A tryptophan stands out at this site on the target, a uracil-DNA glycosylase-like domain-containing protein from Janthinobacterium sp. AD80. Its broad ring belongs to a largely helical surface that mixes alanines and other hydrophobic residues with a few polar ones. The structures and binding effects described here are all computed predictions, not measurements.

Target sequence: MGRGNRQADWLMLASSPSRAEEREGRALPGEQGILLDNMLKAIAVDAASEAYVTHLLKCRPLDEAGQERLPTEAESAACRPYVEREMALLQPRTILTLGSMAAAGINPGEKPVRGTVRQLGGASVIATFHPEMLLQDETGKAKARAWADLCLAKSAHGE

Starting binder, a 63-residue minibinder: MSVKEIKKIIKTKIDAKLLRRAYKSLKRKIKKASPKERKELIELKNRIAALGKFFGVKLEDEQ

Co-folded model of the target and the binder:
């Protein structure tokens, strides 16, 4: 289940929920959520009123050892109708994919390229880093690149 | 530092000194601002603060 405003213009899309997200039943809680909220505030977007946060996959794909793995094609296809329904109801102007898996998964068959604006229906799609990776960014290089992605997204969004 | 310059700073390579200067400048402008101008200045200050938190830059009000 996602979080935020179900009538928002911005969609934040991750690939699959973390262990903490499944435990809490909310998208991007704790430090990751605070970081995302600050990213959005920096471009004058209020996370609670102007954004919705969700996942492509509705549960974690785990191997037999309980470790996170890549989803199968069948798993992705089974989850696709749920995210498509979310997007149809939300009709966002701008989608920000969080992490490479989300960027690849939102347009199957297309290779995602950071630094570009893709189109999906009536929405602009911009790829950036997942908050989990940004929290681990000791050099600041990923954060600087994510900031560029946010500026590109704001420009594509317009007003 | 002007409001226009502050808005442009956020689009370039982030510099901790520049963020601190922008934040301080906004605090001073807010103290002198008319009620009409104050809302926009506070919003911009909040954006600079959020950017500081994102990059791990400590600003004066975050003691």
């Amino acid at each position: 289940m996602g979080r935020g405003n179900r009538q928002a213009d911005w969609l934040m899309l991750a690939s699959s929920p973390s262990r903490a997200e499944e435990r809490e039943g909310r998208a991007l809680p704790g430090e990751q959520g605070i970081l995302l909220d600050n990213m959005l505030k920096a471009i004058a977007v209020d996370a609670a009123s102007e954004a919705y946060v969700t996942h492509l996959l509705k549960c974690r794909p785990l191997d037999e050892a309980g470790q996170e793995r890549l989803p199968t094609e069948a798993e992705s296809a089974a989850c696709r109708p749920y995210v498509e329904r979310e997007m149809a109801l939300l009709q966002p102007r701008t989608i920000l994919t969080l992490g490479s898996m989300a960027a690849a998964g939102i347009n199957p068959g297309e290779k995602p390229v950071r630094g570009t604006v893709r189109q999906l229906g009536g929405a602009s799609v911009i790829a950036t880093f997942h908050p989990e990776m940004l929290l681990q960014d000791e050099t600041g290089k990923a954060k600087a690149r994510a900031w560029a992605d946010l500026c590109l997204a704001k420009s594509a969004h317009g007003e | 530092m002007s409001v226009k310059e502050i808005k442009k700073i956020i689009k370039t390579k982030i510099d901790a000194k520049l963020l601190r200067r922008a934040y301080k400048s906004l605090k001073r402008k807010i103290k002198k601002a008319s009620p009409k101008e104050r809302k926009e200045l506070i919003e911009l200050k909040n954006r600079i603060a959020a950017l500081g938190k994102f990059f791990g830059v400590k600003l004066e009000d975050e003691q």

That tryptophan is the target's Trp147, and the binder's Ile10, Ile14, Leu51 and Phe55 all start out against it. The binder's third helix, which carries Leu51 and Phe55, also meets the target through Arg47, Ala50, Lys53 and Phe54. Every edit is to the binder, and each candidate is built from and compared with the baseline, the best design so far.

## Candidate 1: positions 12 and 51

Does valine in place of Thr12, with threonine in place of Leu51, tend to improve or spoil binding?

Prediction: It tends to spoil it badly. In the baseline, Leu51 rests against the target's Ala42 and Trp147, while loop residue Thr12 only grazes Trp147. The candidate has no reliable bound structure. Shorter, more polar threonine may suit that hydrophobic spot poorly, though the edits are not tested apart.

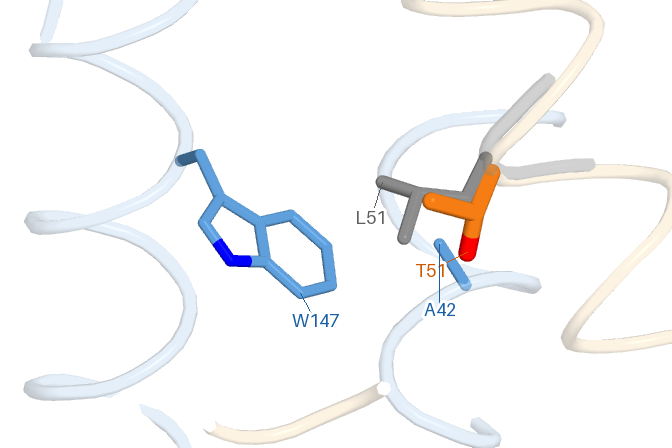
Threonine in place of Leu51 near the target's Ala42 and Trp147, with the old side chain gray, the new one orange and target residues blue. In every panel, a dashed line is a polar contact in that particular model; only those that persist from model to model count as bonds in the text.

## Candidate 2: positions 47 and 53

Is aspartate in place of Arg47, with serine in place of Lys53, likely to hurt the interaction?

Prediction: Yes, it likely hurts it severely. Arg47 hydrogen-bonds to the backbone of the target's Ala42 and lies against Ala44, while Lys53 leans on the target's Asn38. With both shortened, no convincing complex forms. Aspartate lacks arginine's reach and hydrogen-bond donors, which may be part of the reason.

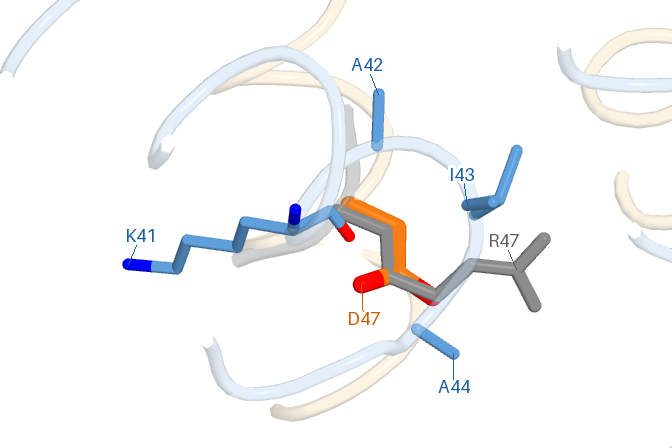
Aspartate in place of Arg47, with the target's Lys41, Ala42, Ile43 and Ala44.

## Candidate 3: positions 11 and 51

Is the variant with phenylalanine in place of Lys11 and isoleucine in place of Leu51 worth pursuing for binding?

Prediction: No, it binds far worse. Lys11, in the first helix, has no lasting target contact to lose, and the model cannot place this candidate with confidence. Isoleucine is as hydrophobic as leucine but branches nearer the backbone, so it may fit less well against the target's Ala42 and Trp147. The added ring could also interfere.

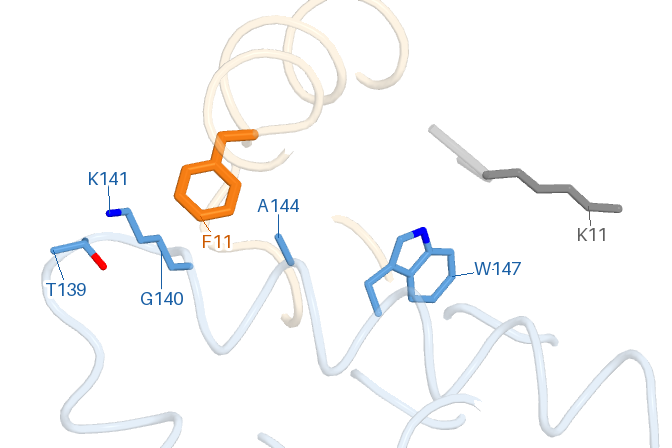
Phenylalanine in place of Lys11, laid onto the earlier design's pose near the target's Gly140, Ala144 and Trp147.

## Candidate 4: positions 10 and 41

Does leucine in place of Ile10, with alanine in place of Leu41, weaken the interaction?

Prediction: No, the interaction tightens. Ile10 lies against the target's Trp147 and hydrogen-bonds to it through the backbone, whereas Leu10 only brushes Ala42, Trp147 and Cys151. The binder's position 41, in the third helix, has no steady contact in either form. These contacts do not explain the gain. Both edits enter the baseline.

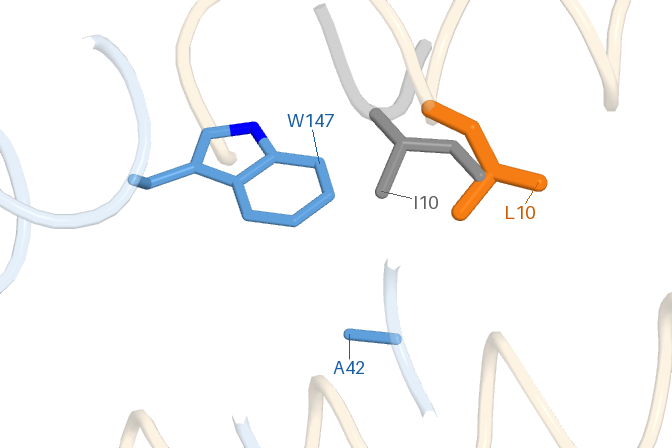
Leucine in place of Ile10, beside the target's Ala42 and Trp147.

## Candidate 5: positions 10 and 11

Could methionine in place of Leu10, with tyrosine in place of Lys11, cost the binder some of its grip?

Prediction: No, the grip stays about as before. Met10 trades leucine's light touches for a backbone hydrogen bond to the target's Trp147, and Tyr11 settles against Cys151, which lysine only skims. However, the binder's Thr12 loses the backbone bond it now makes to Trp147, and Arg47 stops packing against the target's Ala42. Gains and losses may cancel, and the baseline stands.

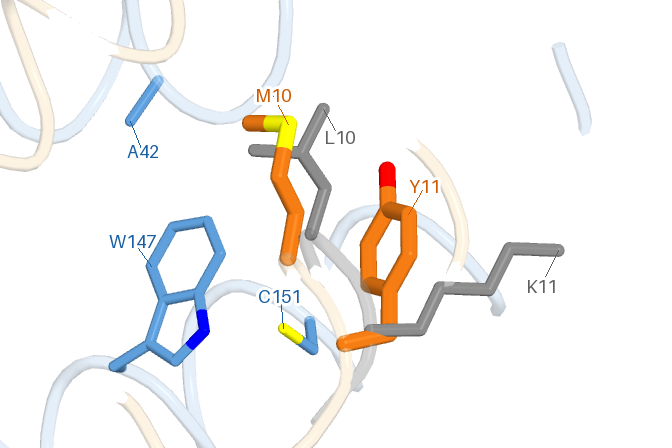
Methionine in place of Leu10 and tyrosine in place of Lys11, with the target's Ala42, Trp147 and Cys151.

## Candidate 6: positions 14 and 56

Is proline in place of Ile14, with serine in place of Gly56, bad news for binding?

Prediction: No, it is good news: binding rises. Pro14 touches the target's Trp147 more lightly than isoleucine does, and Ser56 just reaches the target's Lys143, where glycine makes no steady contact. Both edits sit in loops and restrict backbone freedom, so they may steady the bound shape, although neither can be credited alone. Both are carried forward.

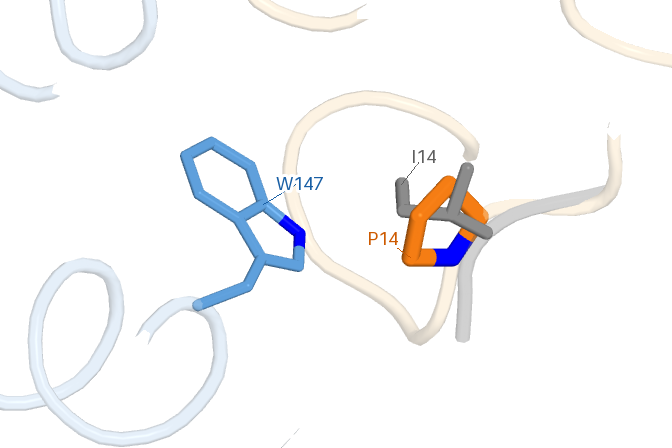
Proline in place of Ile14, next to the target's Trp147.

## Candidate 7: positions 51 and 55

Does aspartate in place of Leu51, with glutamate in place of Phe55, tend to improve or spoil binding?

Prediction: It tends to spoil it drastically. Leu51 and Phe55 both press on the target's Trp147, with Phe55 also covering Lys143 and Ala144. The acidic version finds no dependable position. Burying charges against a largely nonpolar surface means stripping away their water, a cost that nearby Lys143 presumably cannot repay.

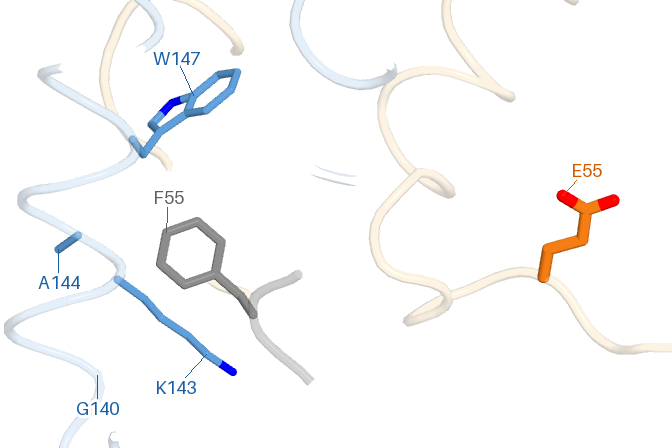
Glutamate in place of Phe55, laid onto the earlier design's pose by the target's Gly140, Lys143, Ala144 and Trp147.

## Candidate 8: position 3

Is isoleucine in place of Val3 likely to hurt the interaction?

Prediction: No, the interaction probably stays the same. Near the start of the first helix, neither side chain keeps contact with the target, so the extra carbon seems to have little to act on. Valine stays.

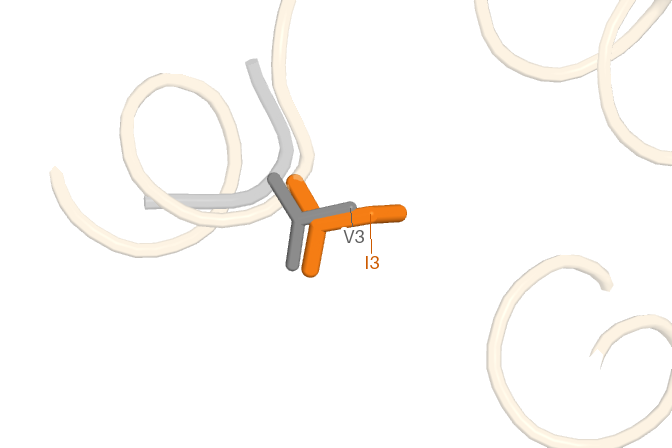
Isoleucine in place of Val3, with no target residue close enough to draw.

## Candidate 9: position 54

Is the variant with methionine in place of Phe54 worth pursuing for binding?

Prediction: Yes, it binds better. Phe54 lies against the target's Leu35, Met39, Leu134 and Lys143, with a backbone hydrogen bond to Lys143. Methionine gives up Leu134, keeps the rest, and adds Ala146, Trp147 and Leu150. Its flexible chain probably follows this hydrophobic pocket better than a rigid ring can. This edit is made alone, so the gain belongs to it, and Met54 joins the baseline.

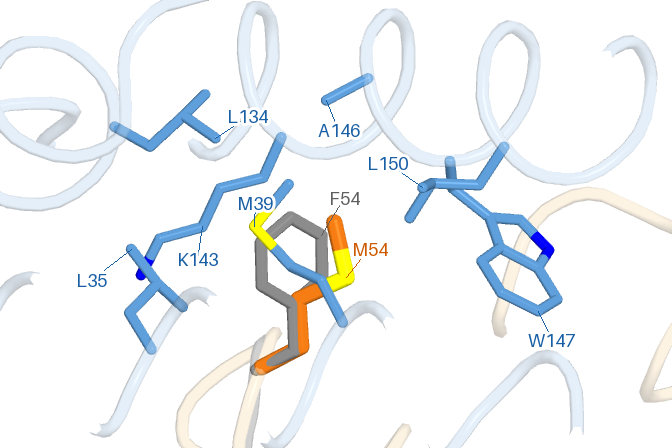
Methionine in place of Phe54, among the target's Leu35, Met39, Leu134, Lys143, Ala146, Trp147 and Leu150.

## Candidate 10: positions 51 and 53

Does isoleucine in place of both Leu51 and Lys53 weaken the interaction?

Prediction: Yes, it weakens it greatly. Ile51 still meets the target's Ala42 and Trp147, and Ile53 still meets Asn38, but the binder's Met54 loses its backbone hydrogen bond to the target's Lys143. Side chains that branch close to the backbone may shift the helix. Keeping the same neighbors need not mean keeping the same fit.

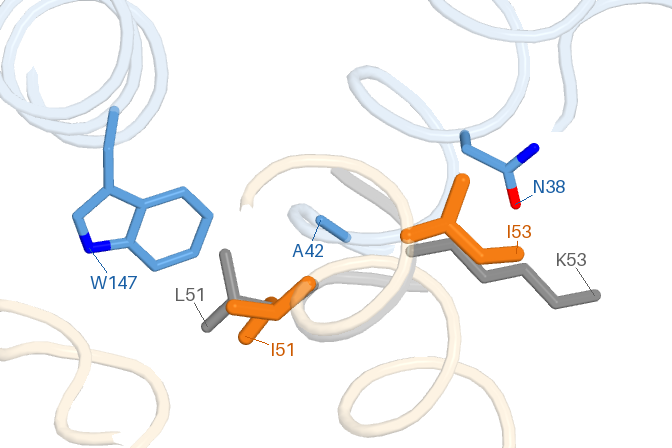
Isoleucine in place of Leu51 and Lys53, with the target's Asn38, Ala42 and Trp147.

## Candidate 11: positions 12 and 13

Could serine in place of Thr12, with asparagine in place of Lys13, cost the binder some of its grip?

Prediction: No, the grip is much as before. Ser12 keeps threonine's hydrogen bond to the target's Trp147, and Asn13 grazes Ala144 and Trp147 just as lysine does. The bond uses the loop's backbone, which may be why a similar side chain serves equally well. Neither edit is kept.

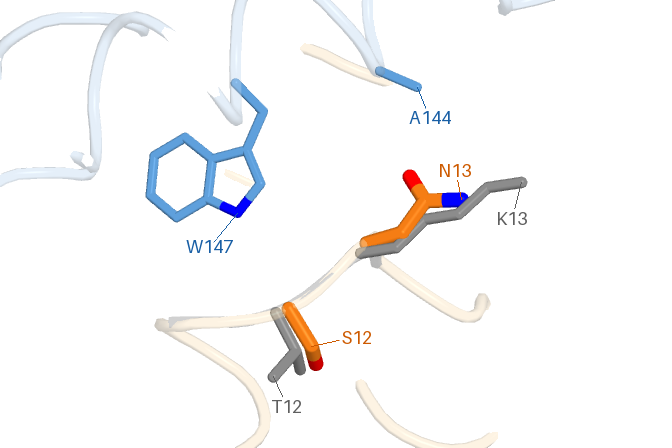
Serine in place of Thr12 and asparagine in place of Lys13, near the target's Ala144 and Trp147.

## Candidate 12: positions 12 and 17

Is serine in place of Thr12, with arginine in place of Lys17, bad news for binding?

Prediction: No, the news is neutral. Ser12 again preserves the backbone bond to the target's Trp147. Position 17, in the second helix, keeps its positive charge and still makes no regular target contact. The baseline is unchanged.

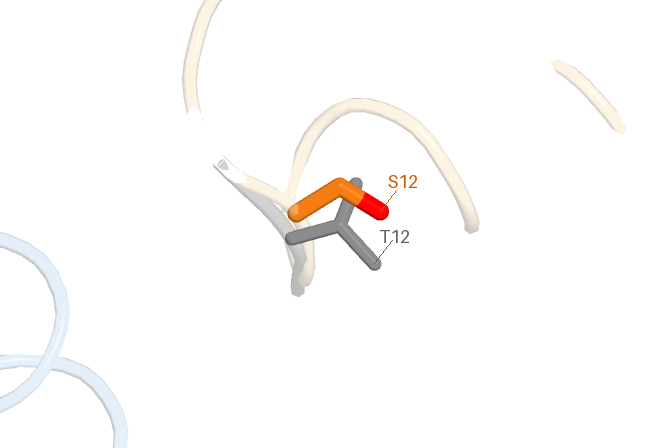
Serine in place of Thr12, with no target residue near enough to be drawn.

## Candidate 13: position 34

Does lysine in place of Ser34 tend to improve or spoil binding?

Prediction: It seems to do neither. This loop position has no sustained contact with the target before or after, so the added charge probably finds no partner there. Serine remains.

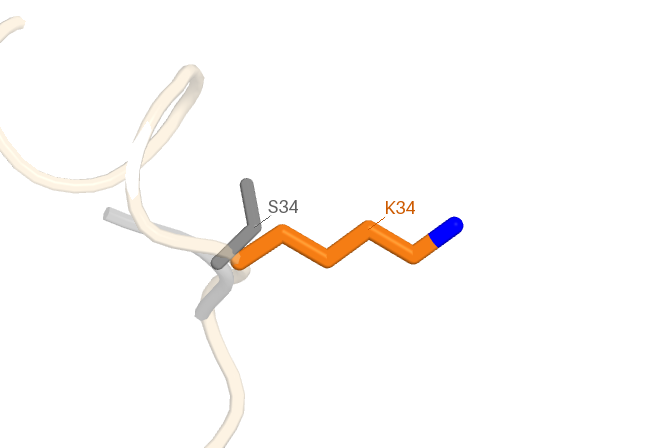
Lysine in place of Ser34, with no target residue within drawing range.

## Candidate 14: positions 50 and 55

Is serine in place of Ala50, with tyrosine in place of Phe55, likely to hurt the interaction?

Prediction: Yes, it likely hurts it a great deal. Ala50 nestles against the target's Asn38, Lys41 and Ala42, and Phe55 against Lys143, Ala144 and Trp147. Each edit adds only a hydroxyl group, yet the bound arrangement becomes uncertain. One or both hydroxyls may lack room or a hydrogen-bond partner.

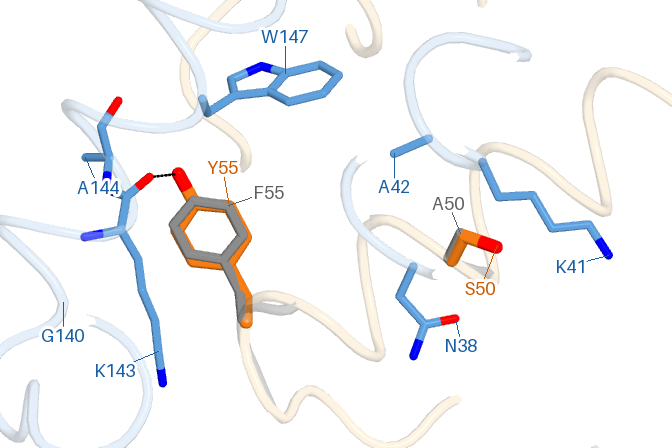
Tyrosine in place of Phe55 and serine in place of Ala50, with target residues including Asn38, Ala42, Lys143 and Trp147.

## Candidate 15: positions 10 and 51

Is the variant with methionine in place of Leu10 and arginine in place of Leu51 worth pursuing for binding?

Prediction: No, it binds much worse. Leu10 only skims the target, while Leu51 sits firmly on the target's Ala42 and Trp147, and no trustworthy complex emerges without them. Met10 is tolerated in candidate 5, so the likelier cause is a long, charged arginine in a hydrophobic spot.

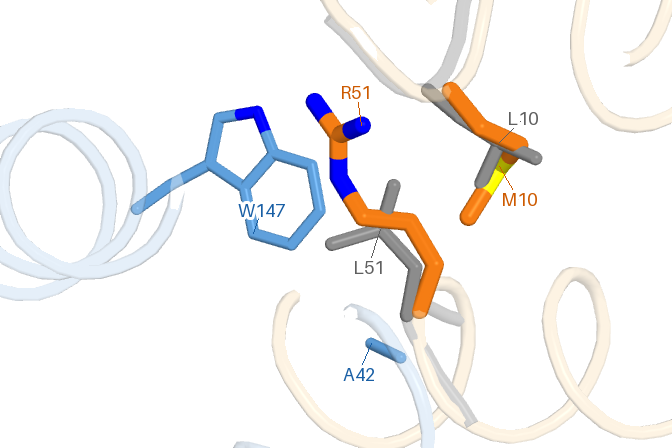
Arginine in place of Leu51 and methionine in place of Leu10, with the target's Ala42 and Trp147.

## Candidate 16: positions 14 and 47

Does isoleucine in place of both Pro14 and Arg47 weaken the interaction?

Prediction: Yes, it weakens it sharply. In the current baseline, Pro14 rests on the target's Trp147, and Arg47 runs along the target's Ala42, Ile43 and Ala44 while hydrogen-bonding to the Ala42 backbone. The candidate cannot be placed reliably. Ile14 is compatible with the starting complex, so suspicion falls mainly on Ile47, whose side chain cannot make that bond.

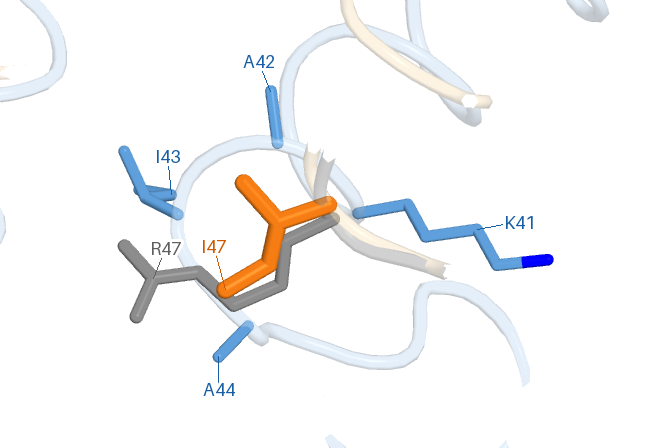
Isoleucine in place of Arg47, beside the target's Lys41, Ala42, Ile43 and Ala44.

## Candidate 17: positions 14 and 47

Could valine in place of Pro14, with isoleucine in place of Arg47, cost the binder some of its grip?

Prediction: Yes, the grip loosens greatly. The edits replace the proline on the target's Trp147 and the arginine bonded to Ala42, and again no credible bound structure results. A smaller residue at 14 brings no rescue. That is consistent with arginine being important, although both Ile47 candidates also lose the proline.

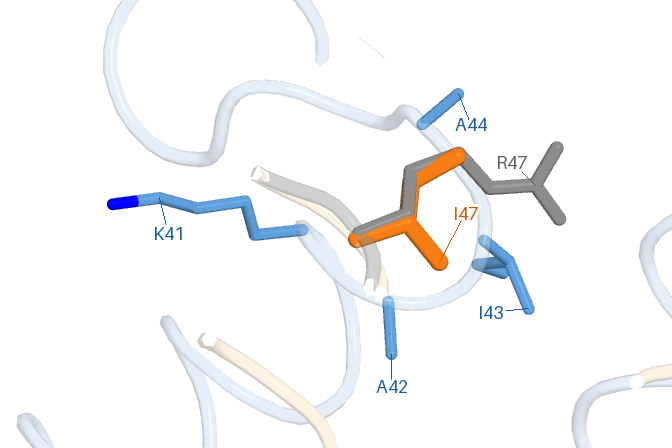
Isoleucine in place of Arg47, laid onto the earlier design's pose near the target's Lys41, Ala42, Ile43 and Ala44.

## What the predictions favor

The best design overall is candidate 9, which is predicted to bind far better than the start. It carries Leu10, Pro14, Ala41, Met54 and Ser56, and its interface is modelled with confidence.

Final binder: MSVKEIKKILKTKPDAKLLRRAYKSLKRKIKKASPKERKEAIELKNRIAALGKMFSVKLEDEQ

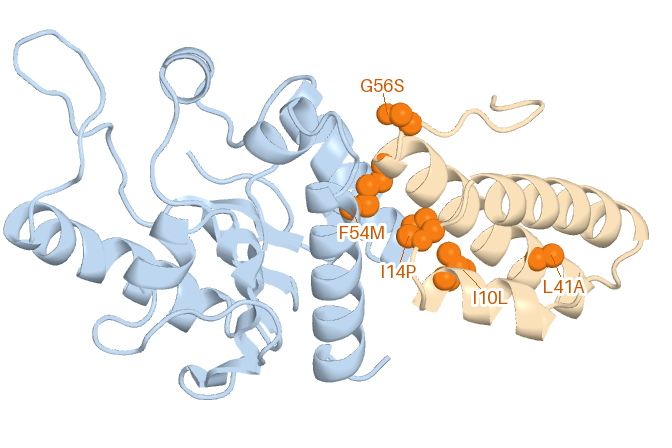
The whole final complex, with the target pale blue, the binder pale orange and side chains that differ from the start as orange spheres.

The predictions favor a close hydrophobic fit around the target's Trp147, supplied mostly by the binder's third helix. They favor leucine at 51 against the target's Ala42 and Trp147, and phenylalanine at 55 against Lys143, Ala144 and Trp147. The clearest single preference is for flexible methionine over phenylalanine at 54, in the pocket bordered by the target's Leu35, Met39 and Leu150.

Along the same helix, they favor a long hydrogen-bond donor, arginine, at 47 for the target's Ala42 backbone, a small nonpolar alanine at 50, and lysine at 53 against the target's Asn38. In the loop after the first helix, threonine or serine at 12 keeps a backbone bond to Trp147, and Pro14 rests on that same residue. Leu10 with Ala41, and Pro14 with Ser56, are supported only as pairs, while the edits at 3, 13, 17 and 34 make little predicted difference.

The computed results argue against charge or branching near the backbone at 51, charge at 55, hydroxyls added at 50 and 55 together, and shorter replacements at 47 and 53. Each warning rests on paired edits, so the blame is inferred, but it is most consistent at 51, where every candidate that gives up leucine is predicted to bind far worse.